Working through an antibody interface against a Xenopus DUF5580 protein

A phenylalanine in a loop stands out in a largely helical site on the target, the DUF5580 domain-containing protein of Xenopus laevis. The binder is an antibody Fv. All structures and binding effects described here come from computation, and none is an experimental result.

Target sequence, possibly a single domain: MCQPQRNIRPASEPVLHHSKQSSSIDQETWIDRFKKLENALQLCQIENSGMVEKEKAKCLIHNYNLIYNLSISPVKITEALQKFSSGQNAQLDPILLYLKEL

Starting antibody: VH: QVQLVQSGAEVKKPGASVKVSCKASGYTYGYDLITWVRQAPGQGLEWMGWIFLNTDLTNYAQRLQGRVTMTTDTSTSTAYMELRSLRSDDTAVYYCARRPASYSSRSRGYPEPWGQGTLVTVSS VL: DIQMTQSPSSLSASVGDRVTITCRASQSISDELNWYQQKPGKAPKLLISAASNLASGVPSRFSGSGSGTDFTLTISSLQPDDFATYYCQQGYSPPRTFGQGTKLEIK

This is the structural model for those sequences.
């Protein structure tokens, strides 16, 4: 069972200055960070079924949301897992599409 | 071979409501995302929002919030868009478009196909 | 909201010409850009997704490039069937805004 992220400490505080945060020239985008979640869930799918165990999906989505600063509402994550699950397994594709389209 | 067939043209008075239907055929089960886009005469395309087919999950453009409601009918694989308190500047062709719930890194789930469009004319 | 600005607003060209249309986003959208073709009285038709991926059934004379904020649609040898209005759309965040359009007319 995936544990929620606890006791994780930032490796270091960013040394970033104001200038890069006020412009559109930053190269790491929200989509680039979201792709990390996509890849993690794809790797966790059950035997290429397009399904992931629901509790594992829940842990991965919430952890990646925090670690990669995806700013996805926890309520929306819960809704996705409720709407796109069958029993103990979650459907990967509609969940990813929903979260990306928020 | 998904096809989207929309309801026919409508003429409305200001203050009325309109409900446009979008029936998906050739794919009767799934969680495809149905996007609504409108186009005023001589103007560009305006994104209105989306609903996942066969769910109550929606997202609306902020400027339409409070006036728009999107719903589905699971038994007929039909999405609906209702726009209330109509104004003359709501005159437009209203399109639905499908985004497959088959997400892959290659396709990114882009909209295809589009419905034929529904002209809604709001005049006094 | 992410603003999408197309250039030019209209363009006259002859069959066989190479045509380039640009689209600029008000912030980085990575490669999340789609191109559509629309003919009068018809629904838009998807040409390009994810900046450069040619949609099924679209002729190879169409190509797209770019990432970040600046994107281009290129028609390498214009055909009579290509006279239409072209729209870009960002797929990065809601609202999924469109550019204002580029009308391509026969010279």
């Amino acid at each position: 069972m995936c544990q929620p992220q606890r006791n994780i400490r930032p490796a270091s505080e960013p040394v970033l200055h104001h200038s890069k945060q006020s412009s559109s020239i930053d190269q790491e985008t929200w989509i680039d960070r979201f792709k990390k979640l996509e890849n993690a869930l794809q790797l966790c799918q059950i035997e290429n079924s397009g399904m992931v165990e629901k509790e594992k999906a829940k842990c991965l989505i919430h952890n990646y949301n925090l670690i990669y600063n995806l700013s996805i509402s926890p309520v929306k994550i819960t809704e996705a897992l409720q709407k796109f699950s069958s029993g103990q397994n979650a459907q990967l594709d509609p969940i990813l599409l929903y979260l990306k389209e928020l | 071979q998904v096809q989207l067939v929309q309801s026919g043209a409508e003429v409305k008075k200001p203050g009325a409501s309109v409900k446009v239907s979008c029936k998906a055929s050739g794919y009767t089960y799934g969680y495809d995302l149905i996007t609504w886009v409108r186009q005023a005469p001589g103007q560009g395309l305006e994104w209105m929002g989306w609903i996942f087919l066969n769910t109550d999950l929606t997202n609306y453009a902020q400027r339409l919030q409070g006036r728009v409601t999107m719903t589905t009918d699971t038994s007929t694989s039909t999405a609906y868009m209702e726009l209330r308190s109509l104004r003359s500047d709501d005159t437009a062709v209203y399109y639905c478009a499908r985004r497959p719930a088959s997400y892959s890194s290659r396709s990114r789930g882009y909209p295809e196909p589009w419905g034929q469009g529904t002209l809604v004319t709001v005049s006094s | 909201d992410i603003q999408m600005t197309q250039s030019p607003s209209s363009l006259s060209a002859s069959v066989g010409d190479r045509v380039t249309i640009t689209c600029r986003a008000s912030q980085s959208i990575s490669d999340e850009l789609n191109w559509y073709q629309q003919k009068p009285g018809k629904a838009p038709k998807l040409l390009i997704s994810a900046a450069s991926n040619l949609a099924s059934g679209v002729p190879s004379r169409f190509s797209g490039s770019g990432s970040g904020t600046d994107f281009t649609l290129t028609i390498s040898s214009l055909q009579p069937d290509d006279f239409a209005t072209y729209y870009c759309q960002q797929g990065y965040s809601p609202p999924r805004t469109f550019g204002q359009g580029t009308k391509l007319e026969i010279k």

Numbering is sequential along each chain. Antibody residues are marked heavy or light, and all others belong to the target. That phenylalanine, Phe84, lies near Pro94, Leu97 and Tyr98, with charged Lys83, Asp93, Lys100 and Glu101 around them. Each mutant is made from and compared with the working design, the best so far.

1. Q: What happens with heavy p.Arg99Glu and heavy p.Ala101Ser, both in CDR-H3? A: The pair is predicted to be very damaging and is dropped. Heavy Arg99 forms a salt bridge with Glu101, while heavy Ala101 grazes Asp93, Pro94 and Leu97. The mutant cannot be placed reliably, so repulsion between the new glutamate and Glu101 is only a plausible explanation.

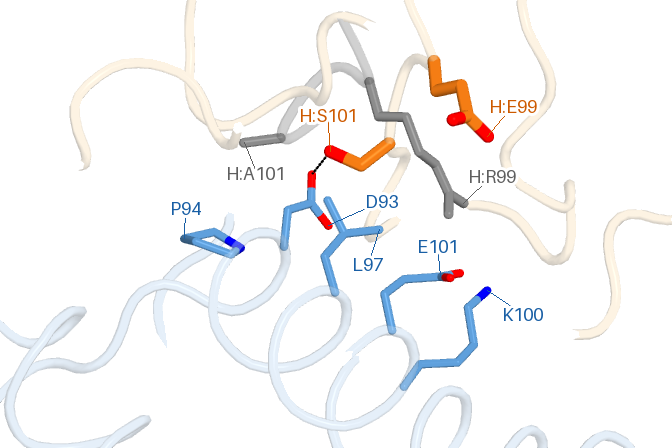
Heavy p.Arg99Glu and p.Ala101Ser, with old side chains gray, new ones orange, and target Asp93, Pro94, Leu97, Lys100 and Glu101 blue. The close-ups each come from a single predicted structure, whose polar contacts are dashed; the discussion ignores those that don't recur across predictions.

2. Q: How do heavy p.Leu57Ala in CDR-H2 and heavy p.Arg108Tyr in CDR-H3 fare? A: The calculation disfavors them, and the working design stands. The tyrosine rests against Leu97 and Lys100, replacing a positive charge close to Lys35 and Lys100. However, alanine loses the leucine's contact with Phe84, and heavy Trp50 loses its hydrogen bond to the Glu101 backbone. These losses may outweigh the relief from repulsion.

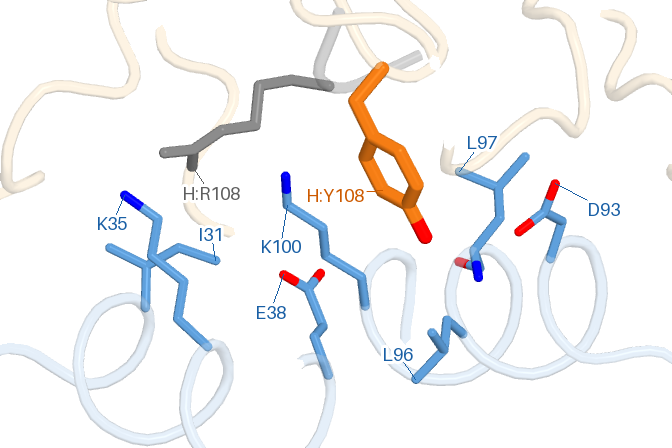
Heavy p.Arg108Tyr near target Lys35, Leu97 and Lys100.

3. Q: What about heavy p.Ser102Leu and heavy p.Tyr110Leu in CDR-H3? A: The predicted effect is positive, and both enter the working design. Heavy Leu102 only brushes Asp93 and Leu97, and heavy position 110 has no lasting contact before or after. The antibody shifts, though, bringing heavy Ala101 against Pro94 and heavy Arg106 into a salt bridge with Asp93, while some light-chain packing goes. The benefit may be indirect.

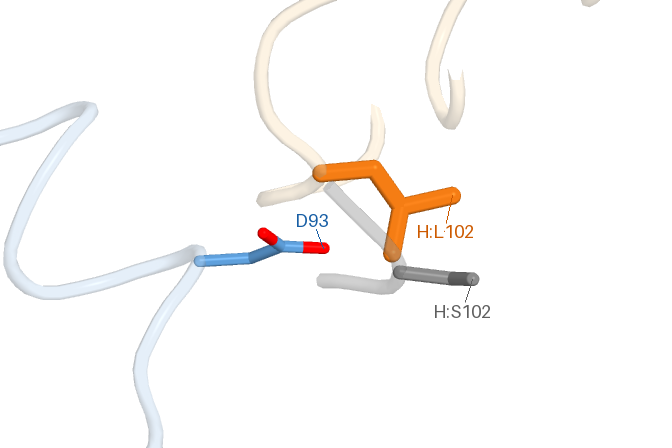
Heavy p.Ser102Leu beside target Asp93.

4. Q: What follows from heavy p.Asp56Tyr in CDR-H2 with heavy p.Arg99Lys? A: This mutant is inferior by the score and is set aside. Tyrosine gives up the aspartate's salt bridge to Lys83, and lysine, although still positive, scarcely reaches Glu101. Extra packing elsewhere apparently cannot make up for the lost charge pairing.

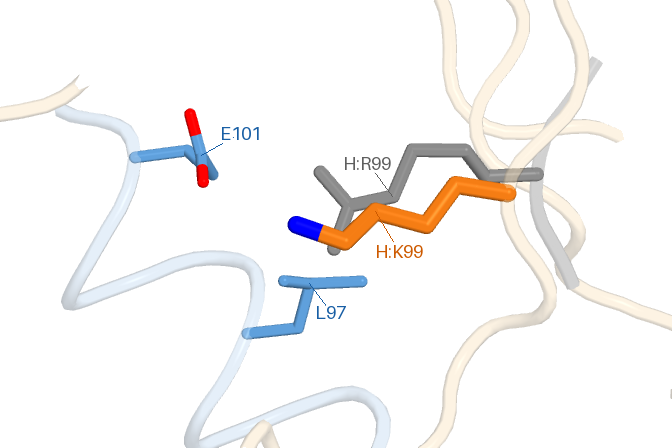
Heavy p.Arg99Lys with target Leu97 and Glu101.

5. Q: What do heavy p.Gly30Glu in CDR-H1 and heavy p.Leu53His in CDR-H2 do? A: Together they are predicted to be helpful, and both are kept. The glutamate adds a faint contact with Gln91, while heavy position 53 stays off the target. Heavy Thr55 settles against Phe84, but heavy Arg99 loses its bridge to Glu101, so the contacts offer no clear explanation.

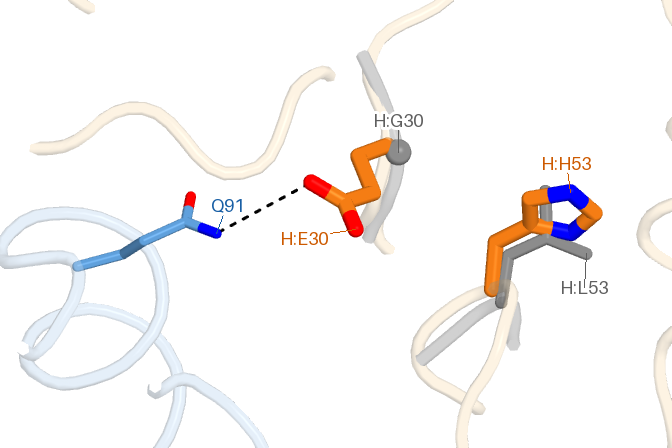
Heavy p.Gly30Glu and p.Leu53His with target Gln91.

6. Q: How does the design respond to heavy p.Glu30Tyr plus light p.Glu32Val in CDR-L1? A: The predicted effect is strongly negative, and neither is adopted. Heavy Glu30 merely grazes Gln91, whereas light Glu32 has a salt bridge to Lys100 that valine cannot make. Losing it is a likely cause, although the mutant yields no dependable model of the complex.

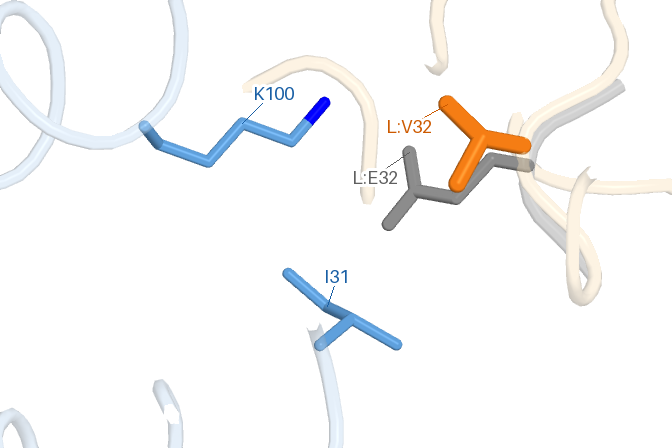
Light p.Glu32Val laid onto the earlier design's pose, near target Ile31 and Lys100.

7. Q: What comes of heavy p.Tyr29Ser in CDR-H1 and heavy p.Asn54Gly in CDR-H2? A: They are predicted to be harmless but bring no gain, so the working design stays. Neither position holds a steady contact before or after, which fits the outcome. Heavy Thr55 leaves Phe84 at no evident cost.

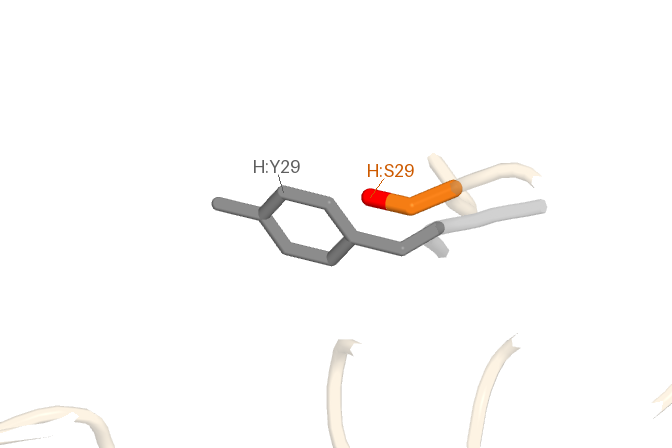
Heavy p.Tyr29Ser, with no target residue close enough to draw.

8. Q: What is the effect of heavy p.Tyr31Thr in CDR-H1 with heavy p.Leu102Tyr? A: The pair is strongly disfavored by the calculation and is discarded. Heavy Tyr31 lies against Phe84, Gln91 and Pro94 and hydrogen-bonds to the Lys83 backbone. The shorter threonine loses that bond and hardly reaches the others. Heavy position 102 remains marginal, so the missing ring at heavy position 31 is the likelier cause.

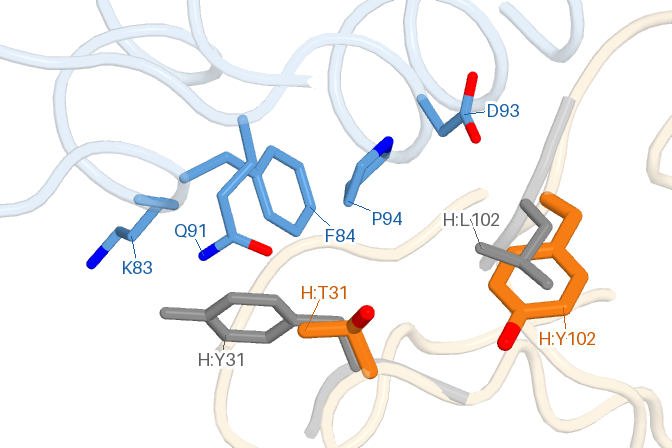
Heavy p.Tyr31Thr and p.Leu102Tyr among target Lys83, Phe84, Gln91, Asp93 and Pro94.

9. Q: What if heavy p.Tyr29Ser is combined with heavy p.Ser104Gly and heavy p.Glu112Ile in CDR-H3, and light p.Asn53Tyr in CDR-L2? A: The combination is predicted to be advantageous, and all four are carried forward. Glycine gives up the serine's hydrogen bond to Glu38, and the other positions never engage the target steadily. The contacts do not explain the gain. Altered loop flexibility is possible, but no single change can be credited.

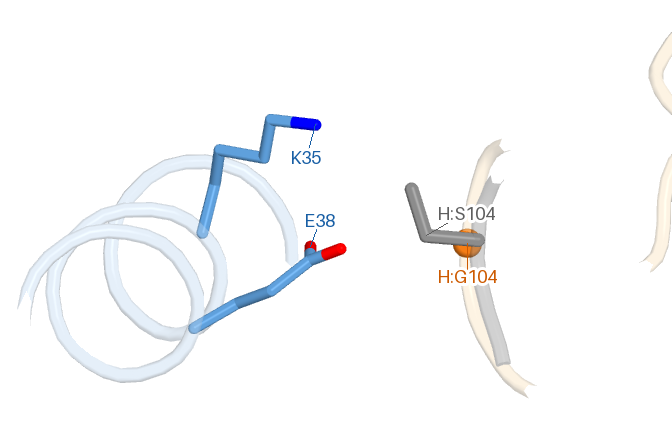
Heavy p.Ser104Gly near target Lys35 and Glu38.

10. Q: How do heavy p.Phe52Ile and heavy p.Asp56Asn in CDR-H2 turn out? A: They are predicted to be harmful and are left out. The phenylalanine spans Phe84, Leu97 and Tyr98, while isoleucine retains only Phe84. Asparagine turns the salt bridge with Lys83 into a hydrogen bond. Reduced hydrophobic coverage and the lost charge may both contribute.

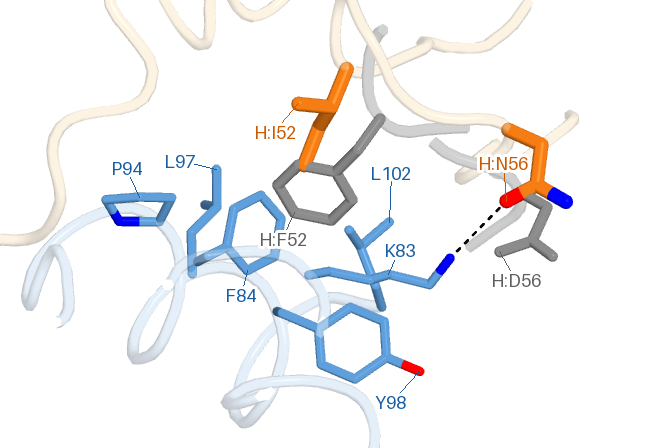
Heavy p.Phe52Ile and p.Asp56Asn facing target Lys83, Phe84, Leu97 and Tyr98.

11. Q: And heavy p.Phe52Ser with light p.Ser93Gln in CDR-L3? A: By the score, this mutant is far inferior, so it is not retained. The small, polar serine only skims Phe84, and heavy Asp56 loses its bridge to Lys83. Light position 93 has no stable contact either way. Together with mutant 10, this suggests that heavy position 52 needs a broad hydrophobic side chain.

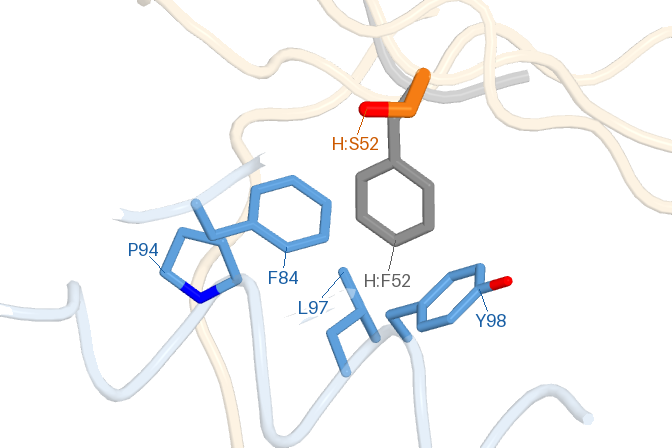
Heavy p.Phe52Ser opposite target Phe84, Pro94, Leu97 and Tyr98.

12. Q: Where do heavy p.Leu102Val and heavy p.Arg106Glu in CDR-H3 lead? A: They are predicted to be tolerated, with about the same result, and the working design is unchanged. Valine brushes Asp93 and Leu97 just as leucine does. The arginine's salt bridge to Asp93 disappears, but the backbone of heavy Tyr103 gains a hydrogen bond to that aspartate, perhaps compensating.

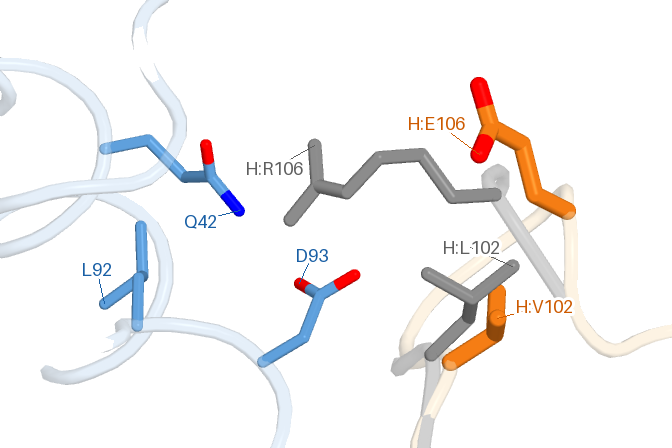
Heavy p.Arg106Glu and p.Leu102Val with target Gln42, Leu92 and Asp93.

13. Q: What results from heavy p.Leu33Ile in CDR-H1 and light p.Tyr92Ala in CDR-L3? A: Their predicted effect is negative, and both are dropped. Isoleucine preserves the contact with Leu97, while alanine keeps Ile31 but loses Gln21. Despite new hydrogen bonds elsewhere, heavy Tyr31, heavy Arg99 and heavy Tyr103 each lose some packing, so the cost may be spread across the interface.

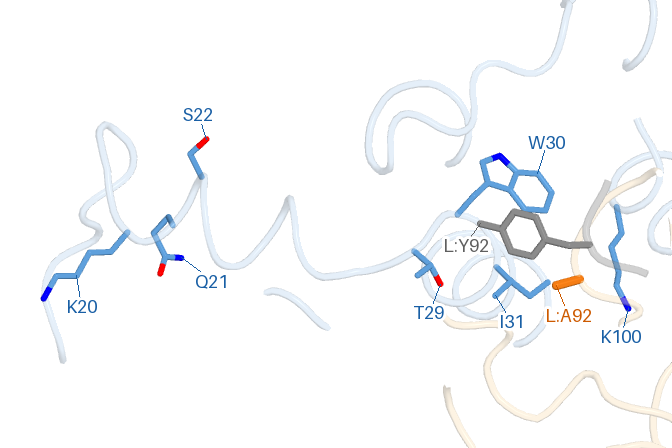
Light p.Tyr92Ala near target Gln21, Thr29, Trp30 and Ile31.

14. Q: How do heavy p.Ser105Glu in CDR-H3 and light p.Arg96Tyr in CDR-L3 compare with the working design? A: The calculation disfavors them, and neither is kept. Tyrosine touches and hydrogen-bonds to Glu101 but cannot reproduce the arginine's salt bridge. Heavy position 105 stays out of steady contact. The positive charge therefore seems worthwhile, even with Lys100 nearby.

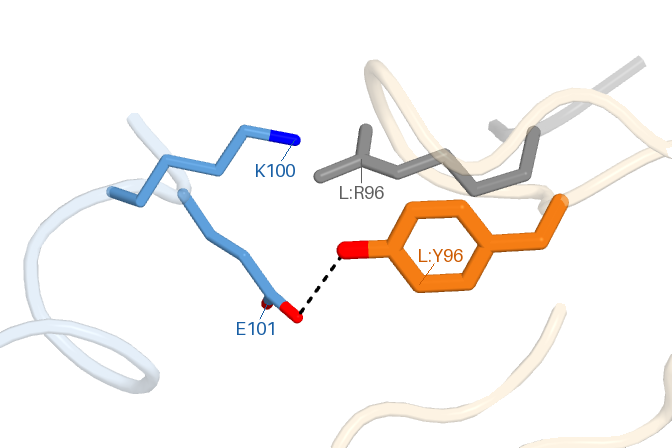
Light p.Arg96Tyr beside target Lys100 and Glu101.

15. Q: What happens with heavy p.Leu33Glu and, in CDR-H3, heavy p.Tyr103Glu? A: The pair is predicted to be severely damaging, and the working design stands. Heavy Leu33 rests on Leu97, and heavy Tyr103 nestles among Phe34, Glu38, Asp93, Leu96, Leu97 and Lys100. No trustworthy pose emerges for the mutant, but negative charges probably suit these hydrophobic and acidic neighbours poorly.

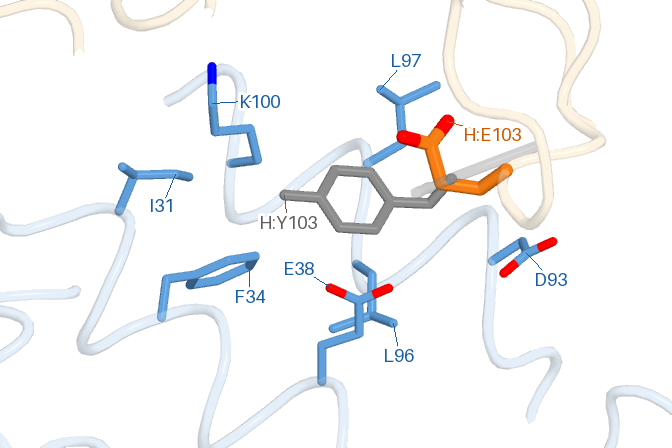
Heavy p.Tyr103Glu laid onto the earlier design's pose, among target Phe34, Glu38, Asp93, Leu96, Leu97 and Lys100.

The best design overall is mutant 9, which is far superior to the start by the score and has a confidently predicted interface. It carries heavy p.Tyr29Ser, p.Gly30Glu, p.Leu53His, p.Ser102Leu, p.Ser104Gly, p.Tyr110Leu and p.Glu112Ile, together with light p.Asn53Tyr.

Final antibody: VH: QVQLVQSGAEVKKPGASVKVSCKASGYTSEYDLITWVRQAPGQGLEWMGWIFHNTDLTNYAQRLQGRVTMTTDTSTSTAYMELRSLRSDDTAVYYCARRPALYGSRSRGLPIPWGQGTLVTVSS VL: DIQMTQSPSSLSASVGDRVTITCRASQSISDELNWYQQKPGKAPKLLISAASYLASGVPSRFSGSGSGTDFTLTISSLQPDDFATYYCQQGYSPPRTFGQGTKLEIK

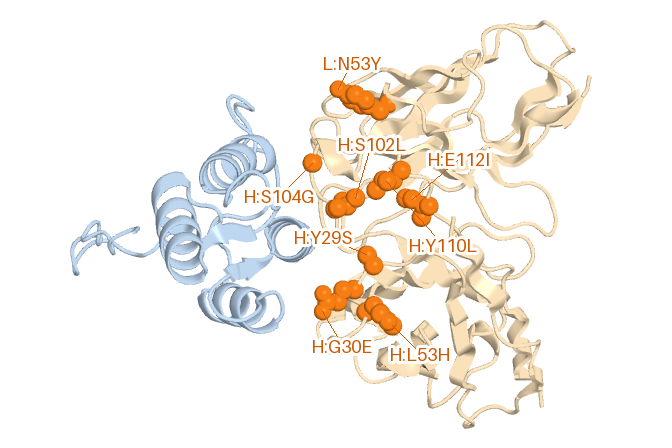
The whole final complex, with the target pale blue, the binder pale orange, and side chains that differ from the start as orange spheres.

What does this target want from a binder? Because every mutant combines changes, the roles of single positions are inferred. The predictions favor aromatic side chains over its hydrophobic surface: heavy Tyr31 on Phe84 and Pro94, heavy Phe52 across Phe84, Leu97 and Tyr98, and heavy Tyr103 against Phe34, Leu96 and Leu97. Bulky heavy Leu57 and light Tyr92 appear to extend that packing.

They also favor matching charges, with heavy Asp56 at Lys83, light Glu32 at Lys100 and light Arg96 at Glu101. Arginine appears preferable at heavy position 99, where it ends up against Leu97, whereas the bridge from heavy Arg106 to Asp93 seems dispensable.

The predicted gains come from loop positions with little direct contact, making these the places to explore. The predictions argue against shrinking the central rings, neutralizing the residues paired with Lys83, Lys100 and Glu101, or placing glutamate against the hydrophobic and acidic surface around Leu97.